Designing a nanobody against a Salinibacter ruber sorting domain

We start with a nanobody modelled against a T9SS type A sorting domain-containing protein from Salinibacter ruber, possibly a single domain of it. Every structure and binding effect here is a computational prediction, with no experimental measurement behind it.

The target sequence: MGTYPNPVQSQATVRYTLTEQQEVTLRLCDMLGRQVRTVLNEEQAGRHERTLDAGSLPSGVYFLQLRSNGQTRTQKLTVVR

The starting nanobody: QVQLQESGGGLVQAGGSLRLSCAASGRTDSLNTFAWFRQTPGKEREFVAAIDLNKGRTLYADSVKGRLTISRGNAKNTVSLQMNVLKPDDTAVYYCAALSVTYNSPSVYWGQGTQVTVSS

Modelled complex:
Amino acid sequence: MGTYPNPVQSQATVRYTLTEQQEVTLRLCDMLGRQVRTVLNEEQAGRHERTLDAGSLPSGVYFLQLRSNGQTRTQKLTVVR
Amino acid sequence: QVQLQESGGGLVQAGGSLRLSCAASGRTDSLNTFAWFRQTPGKEREFVAAIDLNKGRTLYADSVKGRLTISRGNAKNTVSLQMNVLKPDDTAVYYCAALSVTYNSPSVYWGQGTQVTVSS
Repeated sequence: MGTYPNPVQSQATVRYTLTEQQEVTLRLCDMLGRQVRTVLNEEQAGRHERTLDAGSLPSGVYFLQLRSNGQTRTQKLTVVR
Repeated sequence: QVQLQESGGGLVQAGGSLRLSCAASGRTDSLNTFAWFRQTPGKEREFVAAIDLNKGRTLYADSVKGRLTISRGNAKNTVSLQMNVLKPDDTAVYYCAALSVTYNSPSVYWGQGTQVTVSS
């Protein structure tokens, strides 16, 4: 999973690849553990790009979490305003 | 486990200054970011400032920029928050936070908090 730009001001691109058709959850959480953005659960395979809109988020440190097949990948995302 | 201890809180008149410190102990090797949050009764903790331990990059909430400065402390795994031109609205419990993102899920550690009271 790759995310850019980081730090981000308005929009970031999230790239990930899934080897099999599987349920995927992509979400953004703040440091308090609150989910502030949701990518809904979907069955997916292959390469994907998603746009993450950070334009309405306060400056801060966030966690982008990709969950699939019981595995979680986490990336720190820094939002600057 | 990581333990965080804040110090430096107290009572100060408006326009005054305080310097908060936070020291981390325990398994600190994977920590990569320190942050300060603050909380008033009845509200959720709000972000104040953060510093990246590797590159020293700092980040501030709009409400405090220009008045508060986060920096690395002199001791290992220590950060400071210099607070200048304090206003009554800055009255809160200030919490130090540290985080590690080297695992599959983030680990966020919190201190117990230190009270800052700014009188008119």

Numbering runs sequentially along each chain rather than following an antibody scheme. The nanobody's CDR3 lies across the target's strands, with Leu99, Val101, Pro106 and Val108 gathered around target Phe63. Framework residues Phe37, Arg45 and Trp110 cover a target loop carrying Met31 and Leu32. Binder Thr33 and Asp52 hold target Lys76 through a hydrogen bond and a salt bridge. Each trial mutates the best design so far, which we call the baseline.

Trial 1. N32R/L99F/S105A/P106T scores far below the baseline, and the model cannot place it reliably. Binder Asn32 and Ser105 only graze the target, but Leu99 and Pro106 both meet target Phe63. Disturbing that hydrophobic cluster is a plausible cause, though the mutations cannot be separated.

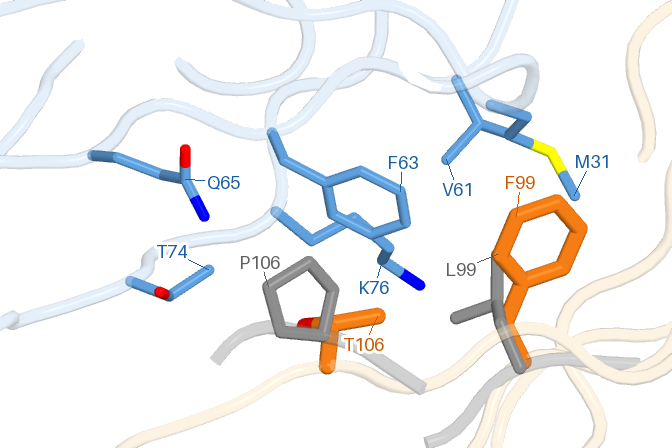
P106T and L99F, overlaid on the earlier pose near target Met31, Phe63 and Thr74, with old side chains gray, new ones orange and target residues blue. In every panel, a dashed line is a polar contact in that particular model; the description keeps to bonds found in a majority of the models.

Trial 2. With A35V/L99F, predicted affinity decreases sharply and no dependable pose emerges. Ala35 in CDR1 and Leu99 in CDR3 both touch target Met31. Enlarging both may crowd the space that methionine occupies.

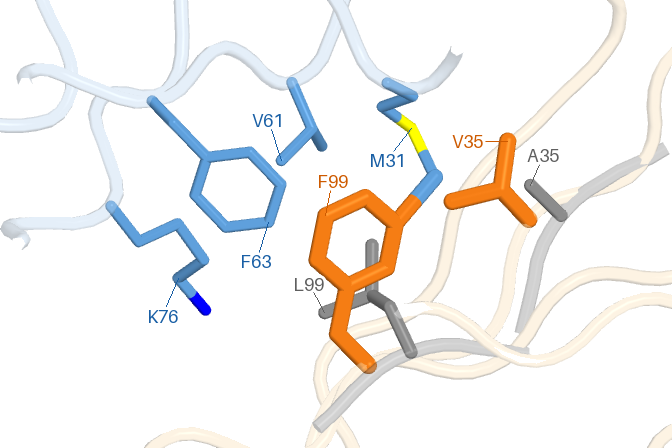
L99F and A35V beside target Met31, Val61 and Phe63.

Trial 3. L59F/N104L/S105Q/P106N is much less likely to bind, by the model, and its placement is uncertain. In the baseline, Leu59 in CDR2 rests against target Ser59, Gly60 and Val80, while Asn104 and Pro106 engage target Thr74. Two separate patches change at once, so either could be responsible.

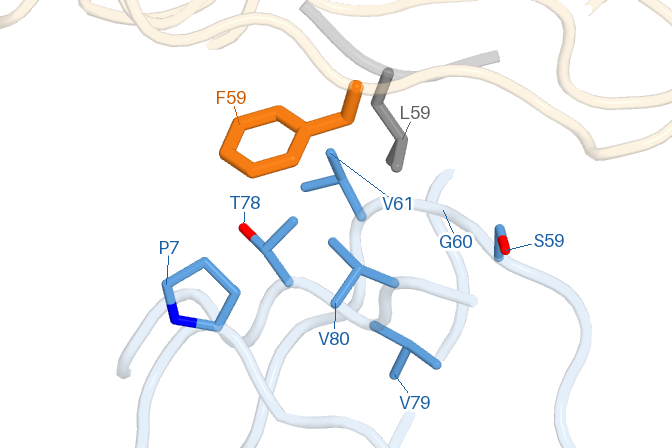
L59F near target Ser59, Gly60 and Val80.

Trial 4. T33Q/L59I/L99F/P106G also scores far below the baseline, without a convincing pose. It alters the threonine that bonds to target Lys76, branches residue 59 differently and swaps a rigid proline for flexible glycine. Phe99 has now appeared in three poor variants, which is suspicious, but it has never appeared alone.

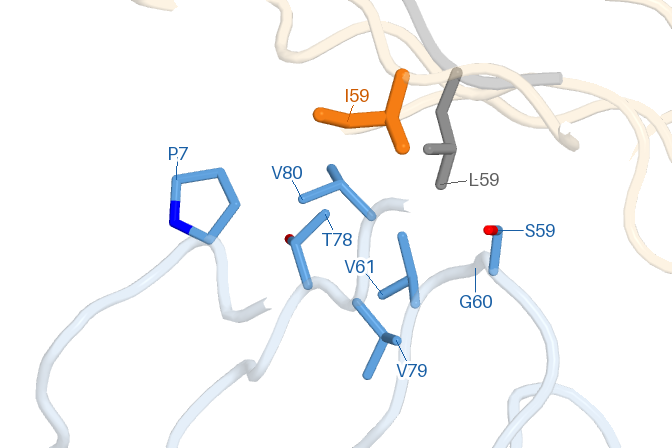
L59I near target Ser59, Gly60 and Val80.

Trial 5. For P106L/V108Y, predicted affinity decreases steeply, and the binding mode becomes unclear. Both original CDR3 residues contact target Phe63. Two larger side chains may not fit there together, however well they suit a hydrophobic surface.

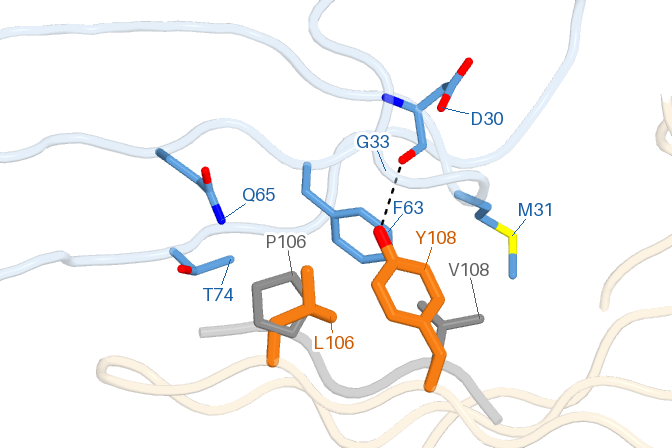
P106L and V108Y near target Met31, Phe63 and Thr74.

Trial 6. N104Y scores about level with the baseline and is not kept. This CDR3 residue bonds to target Thr74 through its backbone, which tyrosine does just as asparagine did. The ring adds no contact, and elsewhere binder Glu44 loses its close packing with target Arg34.

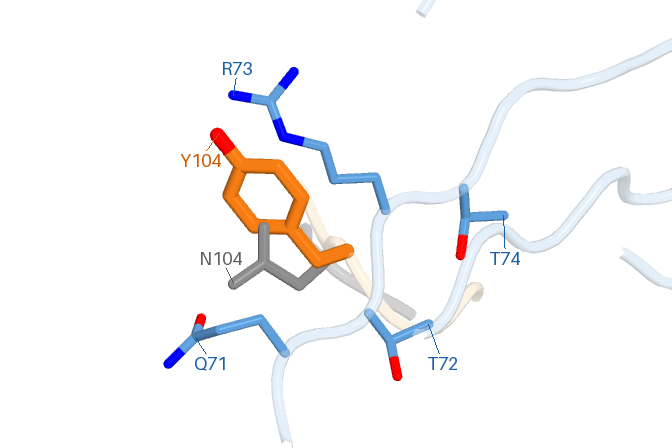
N104Y beside target Thr72, Arg73 and Thr74.

Trial 7. P106Y/S107T scores above the baseline. Tyr106 keeps the proline's contacts with target Phe63 and Thr74 and also reaches Gln65, a suitable setting for an aromatic ring with a polar tip. Residue 107 has no stable contact before or after, so the tyrosine is the likelier contributor, although it is not tested alone. Some packing is lost, between binder Glu44 and target Arg34 and between binder Val101 and target Thr74. Both mutations join the baseline.

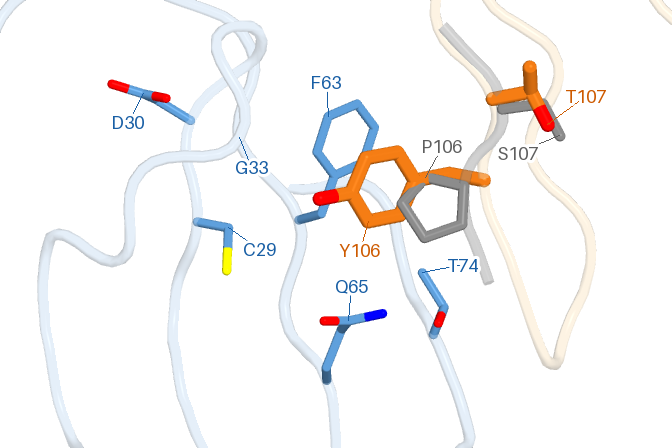
P106Y and S107T near target Phe63, Gln65 and Thr74.

Trial 8. By the model, A97I/L99T/V101N/Y106A is far less likely to bind, and it finds no settled position. Ala97, at the edge of target Met31, grows, while three side chains touching target Phe63 become polar or small. That probably strips away too much of the phenylalanine's hydrophobic cover.

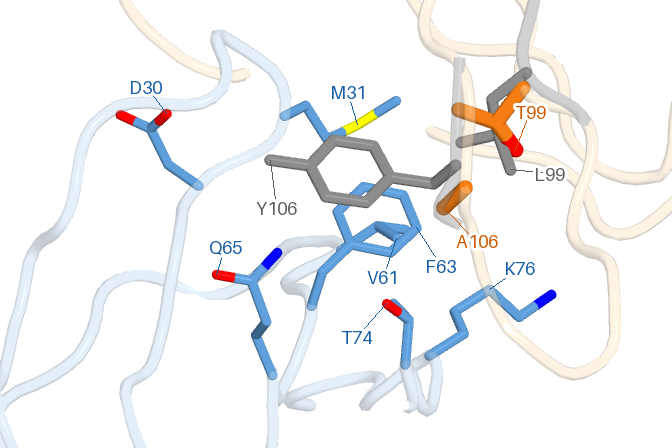
Y106A and L99T around target Met31, Phe63 and Gln65.

Trial 9. With N54D alone, predicted affinity increases. Neither asparagine nor aspartate at this CDR2 position contacts the target consistently, although the backbone of binder Asn104 picks up a hydrogen bond to target Thr74. The added negative charge might complement a basic site, but the contacts do not explain the gain. Asp54 is carried forward.

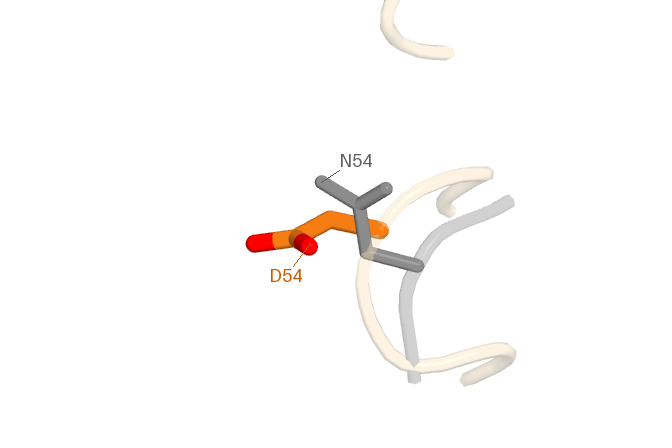
N54D, with no target residue close enough to be drawn.

Trial 10. T33R/S105T scores far below the baseline and yields no trustworthy pose. Thr33 hydrogen-bonds to target Lys76, so arginine would bring a long, positive side chain next to another positive charge. Repulsion is a reasonable guess, but the added branch on Ser105, whose backbone now bonds to target Thr74, could also matter.

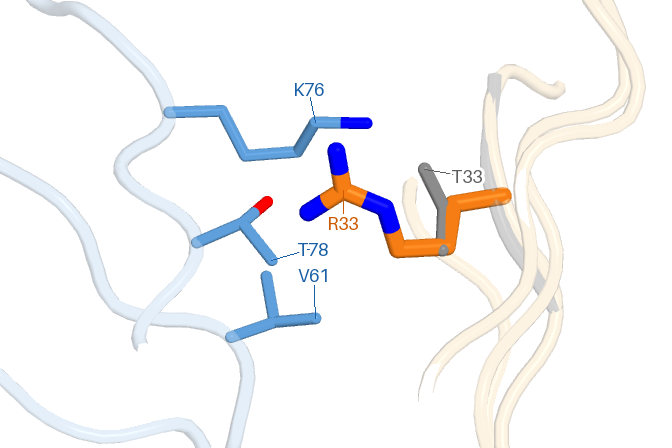
T33R, overlaid on the earlier pose near target Val61, Lys76 and Thr78.

Trial 11. T102S leaves predicted affinity essentially unchanged, and the baseline stands. Threonine and serine at this CDR3 position both merely brush target Thr74. Neighbouring Tyr103 loses its contact with target Arg73, at no evident cost.

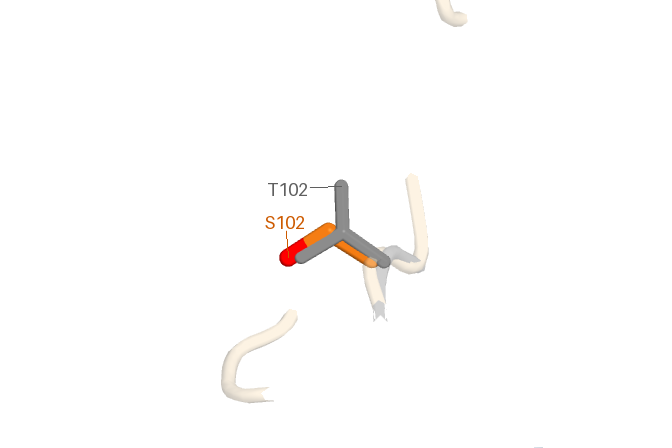
T102S, with no target residue near enough to appear.

Trial 12. T33W/L99V is less likely to bind, by the model. Val99 retains the leucine's contacts with target Met31 and Phe63. Trp33 lies against target Val61 and Lys76, but the threonine's hydrogen bond is gone, and so is the salt bridge from binder Asp52. Packing seems a poor substitute for the lysine's polar partners.

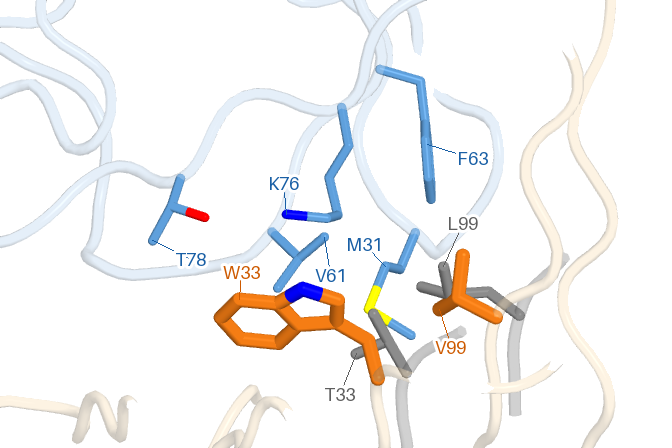
L99V and T33W near target Met31, Val61, Phe63 and Lys76.

Trial 13. Predicted affinity decreases greatly with R57K/A97L/L99Y/S105I, which the model cannot position with confidence. Arg57 only skims target Asn6 and Pro7, and Ser105 bonds through its backbone. The other two mutations add bulk beside target Met31, so crowding is again a candidate.

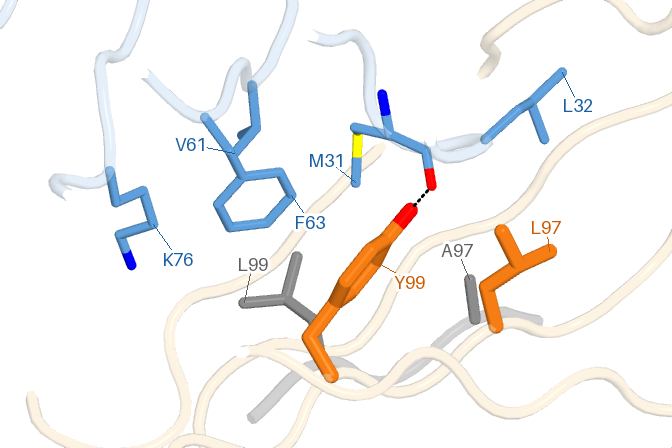
L99Y and A97L near target Met31, Leu32 and Phe63.

Trial 14. A97M/Y106M scores far below the baseline, with its pose unresolved. One methionine replaces a small residue beside target Met31, and the other replaces the ring spanning target Phe63, Gln65 and Thr74. Crowding at the first site or looser packing at the second could account for it.

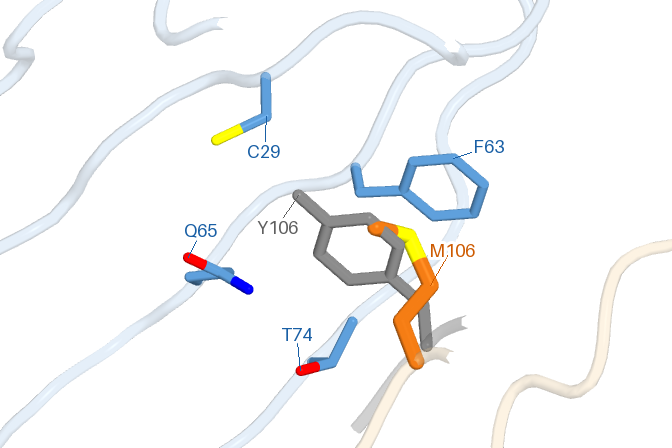
Y106M near target Phe63, Gln65 and Thr74.

Trial 15. With N32S/L99A/S100T/Y103E, predicted affinity increases. Where Asn32 had no lasting contact, Ser32 hydrogen-bonds to target Lys76 through both backbone and side chain. Glu103 trades the tyrosine's packing against target Arg73 for a salt bridge and keeps the backbone pairing with Thr74. Ala99 still touches target Phe63 but releases Met31, which binder Val108 now reaches. Residue 100 stays out of steady contact, and Asn104 loses its backbone bond. The new polar interactions may explain the gain, but no mutation is isolated. All four enter the baseline.

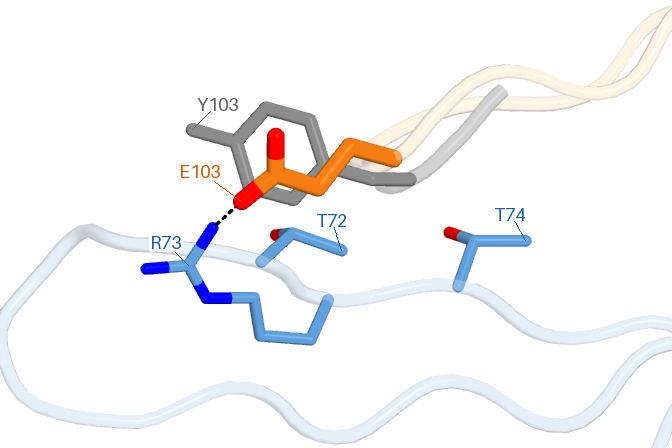
Y103E beside target Thr72, Arg73 and Thr74.

Trial 16. D52Y/L59P scores far below the baseline. Tyr52 touches target Val61 and hydrogen-bonds to Thr78, but gives up the salt bridge to Lys76, and binder Ser32 loses its backbone bond to that lysine. Pro59 keeps only target Thr78, abandoning Ser59, Gly60 and Val80. These losses apparently outweigh the new contacts, including a bond from binder Arg57 to the backbone of target Asn6.

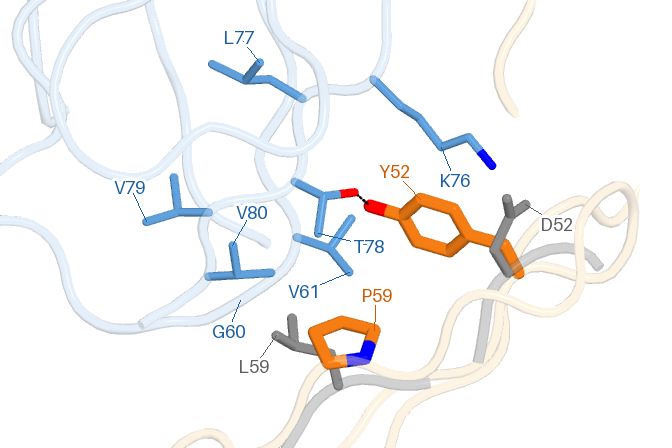
L59P and D52Y near target Val61, Lys76, Thr78 and Val80.

The best design is the one from trial 15. It carries N32S/N54D/L99A/S100T/Y103E/P106Y/S107T and scores far above the start, with a confidently predicted interface.

Its sequence: QVQLQESGGGLVQAGGSLRLSCAASGRTDSLSTFAWFRQTPGKEREFVAAIDLDKGRTLYADSVKGRLTISRGNAKNTVSLQMNVLKPDDTAVYYCAAATVTENSYTVYWGQGTQVTVSS

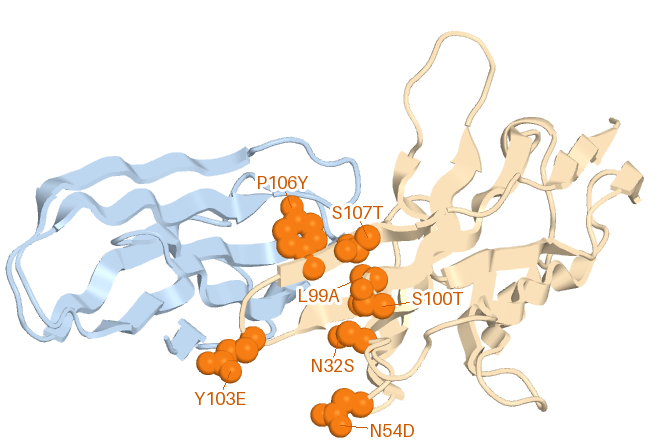
The final complex, with the target pale blue, the binder pale orange and side chains that differ from the start as orange spheres.

So what does this target want? The predictions favor hydrophobic cover for its Phe63 and Met31: a tyrosine at binder position 106, valines at 101 and 108, and alanines at 35, 97 and 99. Framework Phe37, Arg45 and Trp110 cover target Leu32 in both the starting and final designs, though they are never varied. Leu59 spans the target patch from Ser59 to Val80.

Around that core, the predictions favor small polar or acidic partners for the target's positive charges: binder Ser32, Thr33 and Asp52 for Lys76, Glu103 for Arg73, and Glu44 for Arg34. The CDR3 backbone bonds to target Thr74, and nearby Asp54 in CDR2 helps for reasons the contacts leave open.

They disfavor added bulk near target Met31, polar substitutions around Phe63, replacing binder Leu59, and large residues that displace the partners of Lys76. Because those changes all come in combinations, these warnings describe patterns rather than proven effects of single residues.